# Reading a nanobody interface on an OmpA-like domain

The surface this nanobody covers is a stretch of beta strands with neighbouring loops and helices, where hydrophobic side chains lie among charged and polar ones. It belongs to an OmpA-like domain-containing protein from Pseudomonadota.

Target sequence: MVLIGFTDAQGARAANVTLSQQRAQIIADELRRRGVQVQSVMGLGPDLPVTSNDTEEGRDKNRRVEVWLRQRL

Starting nanobody (VHH): QVQLQESGGGLVQAGDSLRLSCTTSGSTSSIFLTGWFRQAPGEEREFGASITSRGSTNYADSVKGRFTISRDNAKNTVYLQMNSLKAEDTAVYYCAAFLRGSGGSGFSLFYWGQGTQVTVSS

Modelled complex:
Amino acid sequence: MVLIGFTDAQGARAANVTLSQQRAQIIADELRRRGVQVQSVMGLGPDLPVTSNDTEEGRDKNRRVEVWLRQRL
Amino acid sequence: QVQLQESGGGLVQAGDSLRLSCTTSGSTSSIFLTGWFRQAPGEEREFGASITSRGSTNYADSVKGRFTISRDNAKNTVYLQMNSLKAEDTAVYYCAAFLRGSGGSGFSLFYWGQGTQVTVSS
């Protein structure tokens, strides 16, 4: 699996990319400690929002870590 | 189904440049993110660079300023221009394509390429 971290659009982009990377890394470290194979981690900051950043509800949904699975044939 | 093919790897000297290509085929219209990752022996697969379908780019700190990711949609190809190569850039470089499924339920899926070797001698 690959973990991808995200933020909402508040604050500086560079800081958000760093924060999203760190959040994903914390989860990856815990999964690896439990024997789950995590192949890689990345942070995309405020990129690729799942909903509007104009409301707190939307910002909360955008503050996330996504699990991506390797596609089997 | 998506297939990825990397090319452009090789043996070069420190300070040289290389351009890697990742050509995608199959159901390419659902690709929303393409990335380059690298893996040295005994190491984790490390993020290098990514480009979104909207053209936004991100780079790992270790390659920022030296590597440039770009895309040619007409050719279904993502490039990684690697300048000022160092011995620590030696790795197998993997392209990855990330697809967003319809409906938004369950897990999102991605594909690895087979990898292309880059070796930088000092």
């Amino acid at each position: 699996m690959v973990l991808i971290g995200f933020t909402d659009a508040q604050g500086a982009r560079a800081a958000n990319v760093t924060l999203s990377q760190q959040r994903a890394q914390i989860i990856a470290d815990e999964l690896r400690r439990r024997g789950v194979q995590v192949q890689s981690v990345m942070g995309l900051g405020p990129d690729l929002p799942v909903t509007s950043n104009d409301t707190e509800e939307g910002r909360d949904k955008n503050r996330r870590v996504e699990v991506w699975l390797r596609q089997r044939l | 189904q998506v297939q990825l093919q990397e090319s452009g790897g090789g043996l070069v000297q420190a300070g040289d440049s290389l351009r890697l290509s990742c050509t995608t085929s199959g159901s390419t219209s659902s690709i929303f993110l393409t990335g380059w990752f690298r893996q040295a022996p005994g190491e984790e697969r490390e993020f290098g660079a990514s480009i979104t379908s909207r053209g936004s780019t991100n780079y790992a700190d270790s390659v920022k300023g030296r590597f440039t990711i770009s895309r040619d949609n007409a050719k279904n190809t993502v490039y990684l221009q690697m300048n000022s190569l160092k011995a620590e850039d030696t790795a197998v470089y993997y392209c990855a394509a990330f697809l967003r499924g319809s409906g938004g339920s369950g897990f999102s899926l991605f594909y690895w390429g087979q990898g292309t070797q880059v070796t930088v001698s000092s």

All structures here are computed, as is every verdict on whether binding rises, falls or holds; nothing is measured. Each candidate mutates the running best, initially the starting nanobody, and is compared with it. Numbering is sequential along each chain, not an antibody scheme.

## Candidate 1: F107→I

Does F107→I compromise binding?

Prediction: No, binding stays essentially intact.

In the binder's CDR3, F107 rests against target L69, and isoleucine does the same. Either hydrophobic side chain seems adequate for this contact. With no clear gain, the running best keeps phenylalanine.

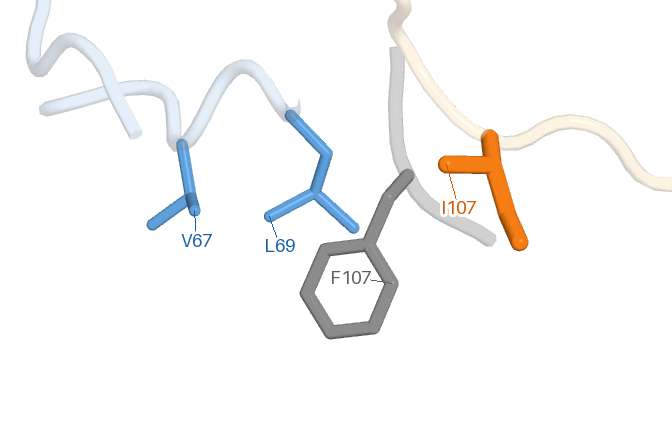
F107→I near target V67 and L69, with the old side chain gray, the new one orange and target residues blue. Throughout, dashed lines are the polar contacts of just the one model drawn; the text follows the consensus of the predictions, so the two can differ.

## Candidate 2: F98→I

Is the F98→I variant likely to gain or lose affinity?

Prediction: It is likely to lose a great deal.

F98, in CDR3, lies against target V2, I4 and W68, a hydrophobic patch on the strands. The isoleucine variant yields no reliable model of the complex and is dropped. A smaller, branched side chain probably cannot cover the patch as a flat ring does.

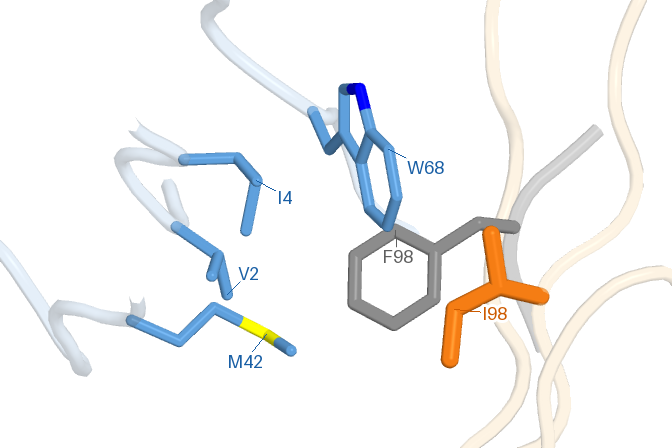
F98→I with target V2, I4, M42 and W68.

## Candidate 3: S108→A

What does S108→A do to binding strength?

Prediction: Binding strength is about the same.

This CDR3 serine touches target W68 and makes a backbone-to-backbone hydrogen bond with target L69. Alanine preserves both, suggesting that the hydroxyl contributes little. Serine stays in the running best.

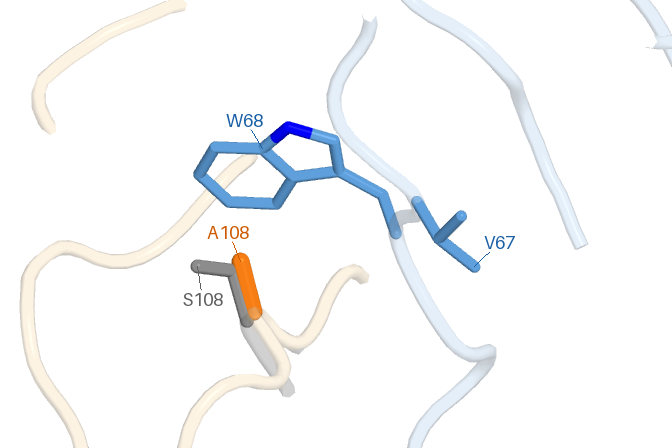
S108→A beside target V67 and W68.

## Candidate 4: L33→K

Would L33→K help or hurt the interaction?

Prediction: It would hurt badly.

L33, in CDR1, sits against target M42 and L44. With lysine, the binder cannot be placed with confidence, and the mutation is discarded. A likely reason is the cost of taking a charged group out of water and setting it among nonpolar side chains.

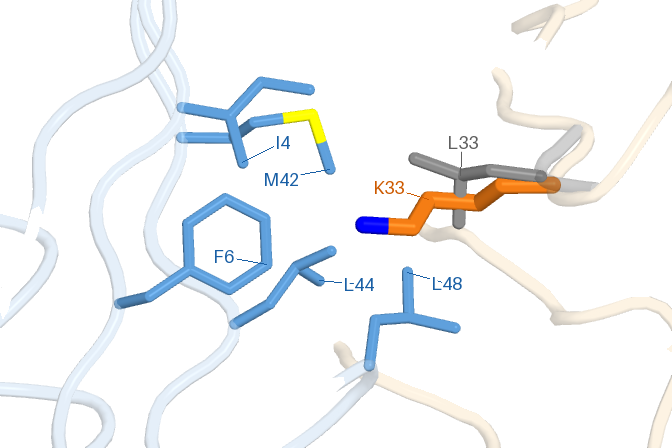
L33→K, overlaid on the earlier design's pose, with target I4, F6, M42, L44 and L48.

## Candidate 5: R100→F

Does R100→F weaken binding?

Prediction: Yes, severely.

R100, in CDR3, forms a salt bridge with target E66 while lying against target W68. Phenylalanine could in principle meet the tryptophan, but it has no charge to offer the glutamate. That may be why no dependable pose emerges. Arginine stays.

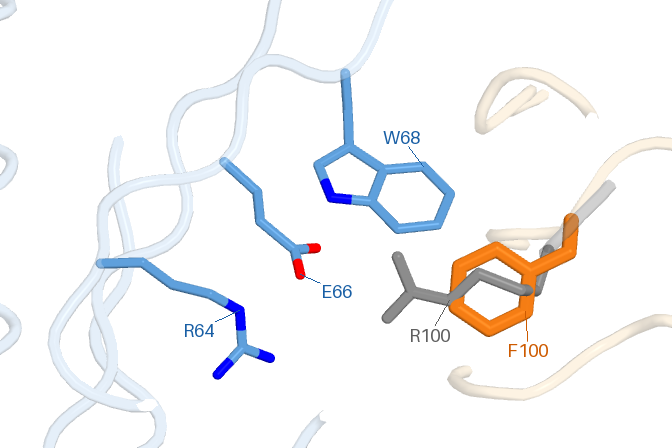
R100→F, overlaid on the earlier design's pose, with target R64, E66 and W68.

## Candidate 6: F98→P

Should we expect the F98→P variant to gain or lose affinity?

Prediction: Expect a large loss.

Proline removes the aromatic ring that covers target V2, I4 and W68. It also restricts the backbone and lacks an amide hydrogen, so it could distort the base of CDR3. The complex can no longer be modelled confidently, and F98 is retained.

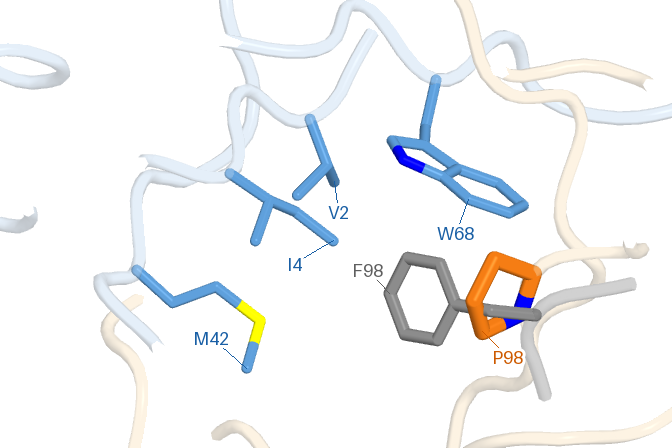
F98→P, overlaid on the earlier design's pose, with target V2, I4, M42 and W68.

## Candidate 7: F110→L

How does F110→L affect binding strength?

Prediction: Binding strength decreases.

F110, in CDR3, nestles among target M1, V2, W68, L69 and R70, while its backbone hydrogen-bonds to those of target L69 and Q71. Leucine keeps these bonds but stops packing against M1 and L69, apparently filling the site less well.

Elsewhere, binder N58 trades hydrogen bonds to target R13 and D47 for one to the backbone of target G43. Binder S108 loses its bond to target L69, and binder F47 gains a backbone bond to target S40. The mutation is not kept.

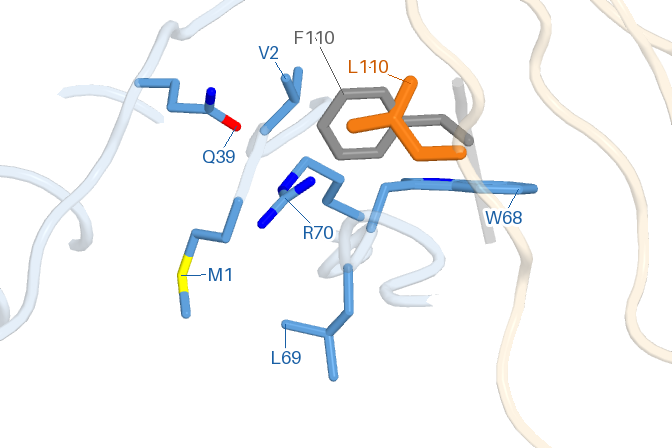
F110→L among target M1, V2, Q39, W68, L69 and R70.

## Candidate 8: L99→M

Does L99→M help or hurt?

Prediction: Neither, really.

This CDR3 residue only grazes target W68, whether it is leucine or methionine. With so little contact, one nonpolar side chain probably serves as well as the other. The running best is unchanged.

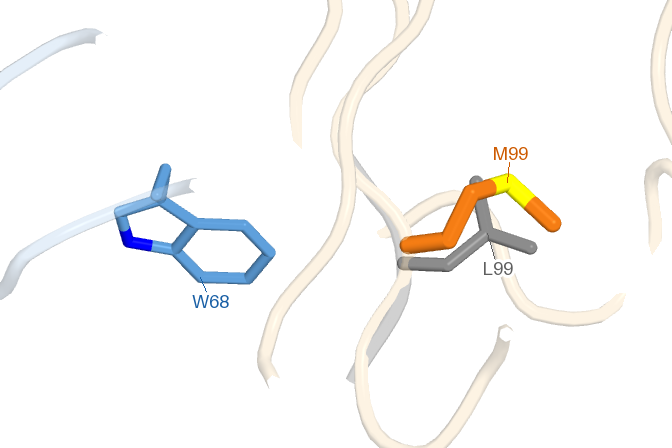
L99→M near target W68.

## Candidate 9: L109→Y

Is binding compromised by L109→Y?

Prediction: No, it is strengthened.

L109, in CDR3, leans on target L69 and Q71. Tyrosine keeps only the Q71 contact, and binder L33 slips away from target L44. A ring with a polar tip may suit the glutamine's surroundings, but the contacts do not explain the gain. This candidate becomes the running best.

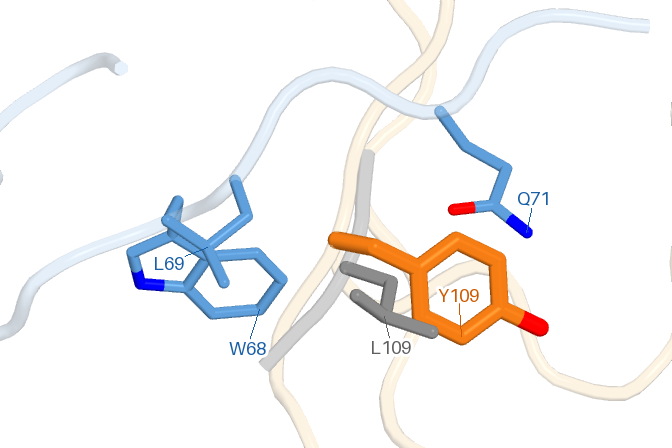
L109→Y with target W68, L69 and Q71.

## Candidate 10: F110→Y

Is the F110→Y variant likely to gain or lose affinity?

Prediction: It is likely to lose affinity.

Tyrosine reproduces phenylalanine's packing on target M1, V2, W68, L69 and R70, along with its backbone bonds. However, framework residue W112 of the binder loses touch with target V2. The added hydroxyl may be awkward in a snug, largely nonpolar site, though the contacts offer little evidence. Phenylalanine stays.

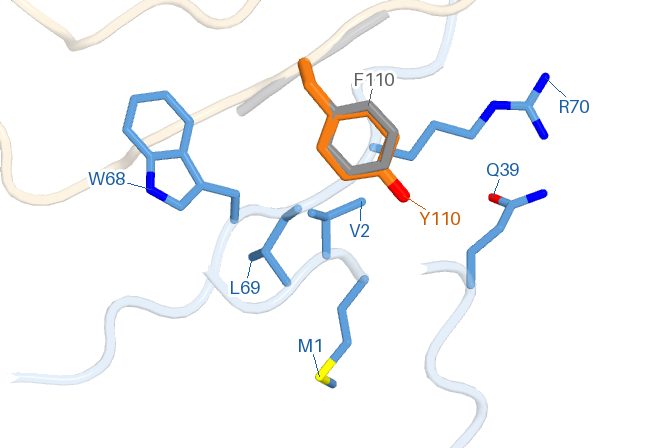
F110→Y among target M1, V2, Q39, W68, L69 and R70.

## Candidate 11: F110→L

With Y109 in place, what is the impact of F110→L?

Prediction: Binding strength goes down.

Leucine holds the backbone bonds and reaches target V2, L69 and R70, but misses M1 and W68. Binder L33 regains target L44, while binder S108 loses its backbone bond to target L69 and binder Y111 leaves target L73. Leucine again seems unable to span the site, and is not carried forward.

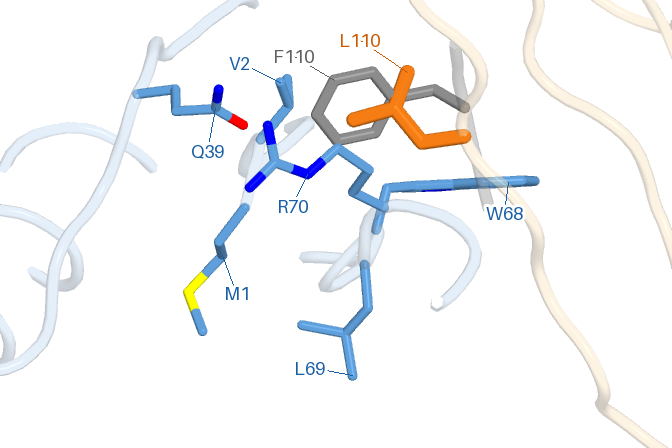
F110→L with target M1, V2, Q39, W68, L69 and R70.

## Candidate 12: Y111→N

Would Y111→N help or hurt the interaction?

Prediction: It would help greatly.

In the running best, CDR3 residue Y111 lies against target Q71 and L73. Asparagine gives up L73, keeps Q71 and adds a hydrogen bond to target R70. A compact amide plausibly suits this polar loop better than a bulky ring.

The gain may also reflect wider settling. The binder's own V2 makes a backbone hydrogen bond to target Q71, and CDR1 residue F32 reaches target F6, although binder N58 leaves target L44 and binder S108 loses its bond to target L69. The running best now carries L109→Y + Y111→N.

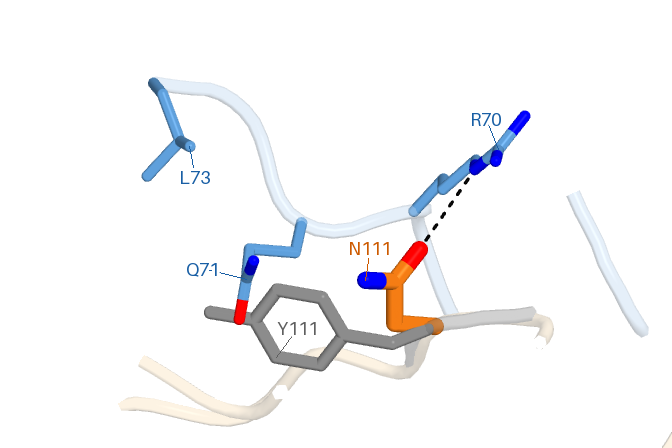
Y111→N beside target R70, Q71 and L73.

## Candidate 13: F110→A

Does F110→A compromise binding?

Prediction: Yes, heavily.

Alanine keeps the backbone bonds to target L69 and Q71 but none of the ring's packing. Binder F32 also loses target F6 and L48, and binder V2 loses its bond to target Q71. Hydrogen bonds gained from binder S108 to target L69 and binder N111 to target Q71 apparently cannot make up for an empty hydrophobic site. The mutation is rejected.

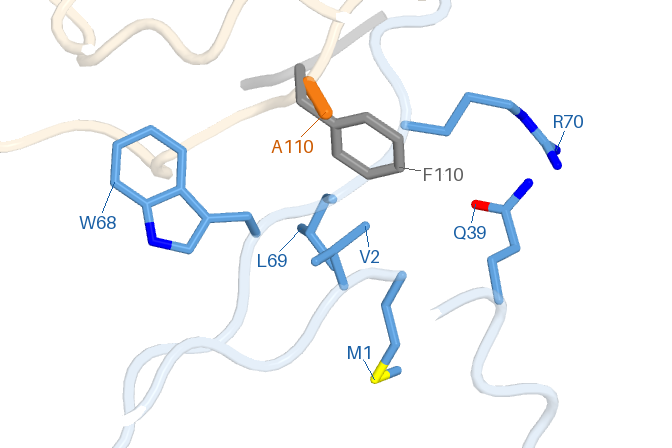
F110→A among target M1, V2, Q39, W68, L69 and R70.

## Candidate 14: F110→W

Should the F110→W variant gain or lose affinity?

Prediction: It should lose a lot.

Tryptophan is aromatic too, yet no trustworthy complex results. Its double ring is probably too large for the space that phenylalanine occupies between target M1, V2, W68, L69 and R70. The running best stands.

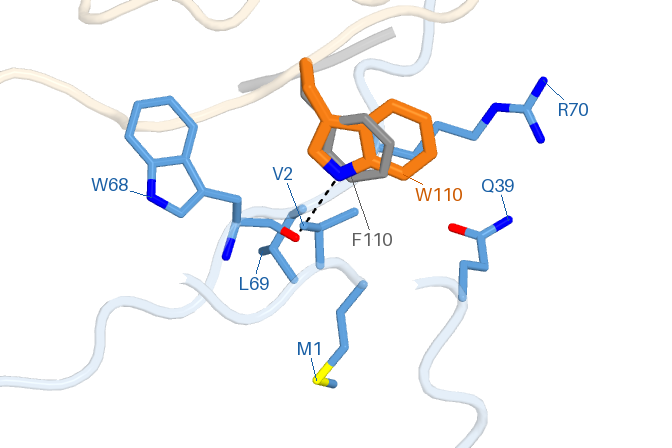
F110→W with target M1, V2, Q39, W68, L69 and R70.

## Candidate 15: F110→L

With both Y109 and N111 present, how does F110→L affect binding strength?

Prediction: Binding weakens.

Leucine keeps the backbone bonds and touches target V2, W68 and L69, but not M1 or R70. Binder N111 loses its bond to target R70, binder V2 its bond to target Q71, and binder L33 its contact with target M42.

In exchange, binder F37, N58 and W112 gain contacts with target M42, L44 and Q39, respectively. The mutation is dropped. Leucine misses M1 in every background tried, which suggests it lacks the ring's reach.

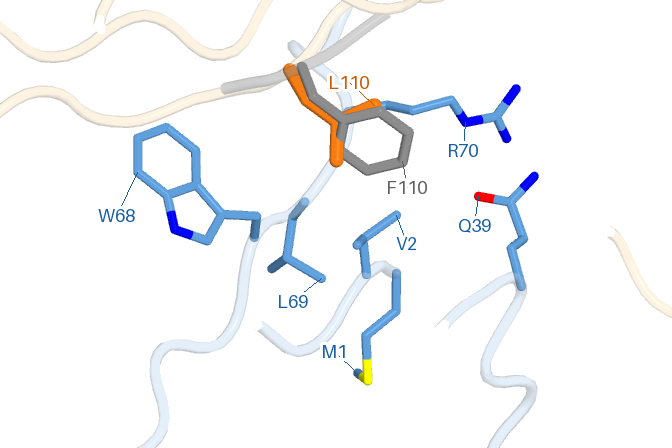
F110→L surrounded by target M1, V2, Q39, W68, L69 and R70.

## Candidate 16: R100→F

Would R100→F help or hurt the current running best?

Prediction: It would hurt substantially.

R100 still pairs with target E66 and rests on W68, but now also lies near the positive charge of target R64. Phenylalanine would remove that repulsion along with the salt bridge. Again there is no credible pose, suggesting that arginine's contacts outweigh the nearby like charge. R100 remains.

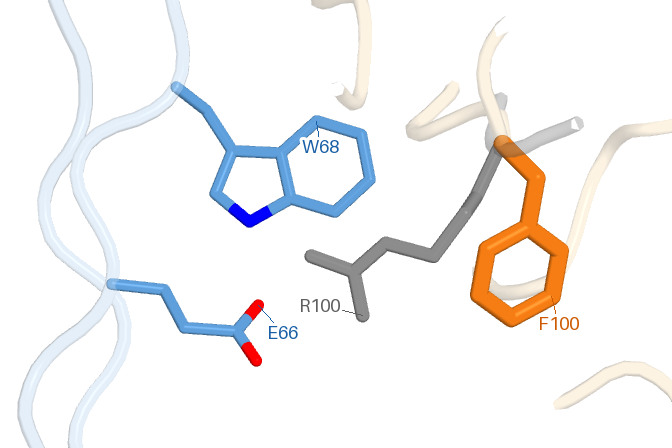
R100→F, overlaid on the earlier design's pose, with target E66 and W68.

## Candidate 17: T52→D

Does T52→D impair binding?

Prediction: Yes, binding is impaired.

T52, in CDR2, touches target L48. Aspartate keeps that contact but brings a negative charge close to target D47, and repulsion is the likely cost. Binder N58 regains target L44, while binder F32 loses target F6. Threonine is retained.

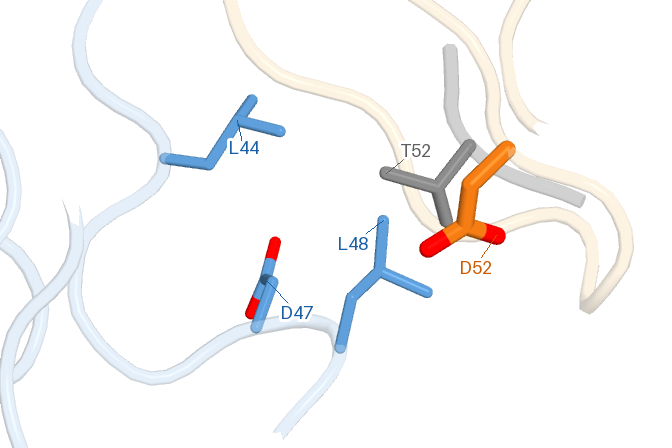
T52→D near target L44, D47 and L48.

## Candidate 18: F98→L

Is the F98→L variant likely to gain or lose affinity?

Prediction: It is likely to lose much of its affinity.

Leucine, like isoleucine and proline, leaves no convincing bound arrangement and is not kept. Hydrophobicity alone seems insufficient against target V2, I4 and W68, where the breadth of the ring probably matters.

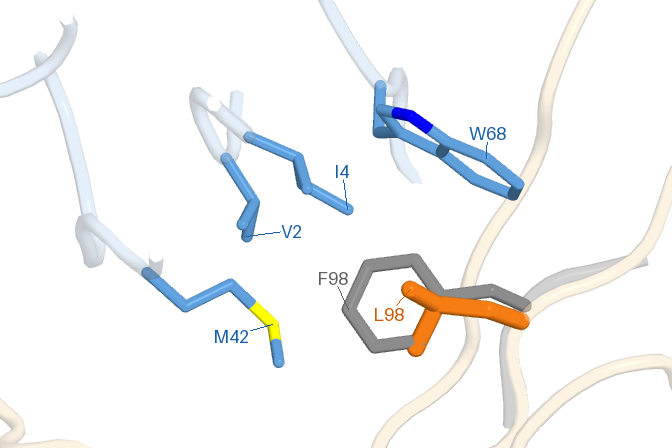
F98→L with target V2, I4, M42 and W68.

## The overall best

The best design carries L109→Y + Y111→N. It has a confidently modelled interface and is predicted to bind far better than the starting nanobody.

Its sequence: QVQLQESGGGLVQAGDSLRLSCTTSGSTSSIFLTGWFRQAPGEEREFGASITSRGSTNYADSVKGRFTISRDNAKNTVYLQMNSLKAEDTAVYYCAAFLRGSGGSGFSYFNWGQGTQVTVSS

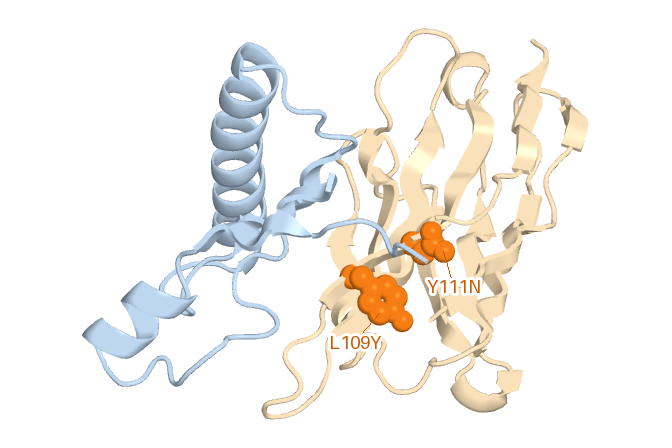
The whole final complex, with the target pale blue, the binder pale orange and side chains that differ from the start as orange spheres.

## What this target wants from a binder

The predictions favor phenylalanine at binder positions 98 and 110, covering the hydrophobic surface around target V2 and W68. They disfavor leucine, isoleucine and proline at 98. At 110, smaller side chains, a larger ring and even an added hydroxyl all fare worse.

Around that core, they favor arginine at 100 to pair with target E66, nonpolar leucine at 33 against target M42, and neutral threonine at 52 near target D47. Phenylalanine at 100, lysine at 33 and aspartate at 52 are the choices to avoid. Binder positions 99, 107 and 108 tolerate the modest changes tried.

The modelled interface also includes binder F32 on target F6, L48 and W68, binder N58 bonding to target R13 and D47, and binder E44 pairing with target R32, though none was mutated. The predicted gains lie along the target's R70–Q71 loop, where the preference is for tyrosine at binder position 109 and, above all, a small hydrogen-bonding asparagine at 111.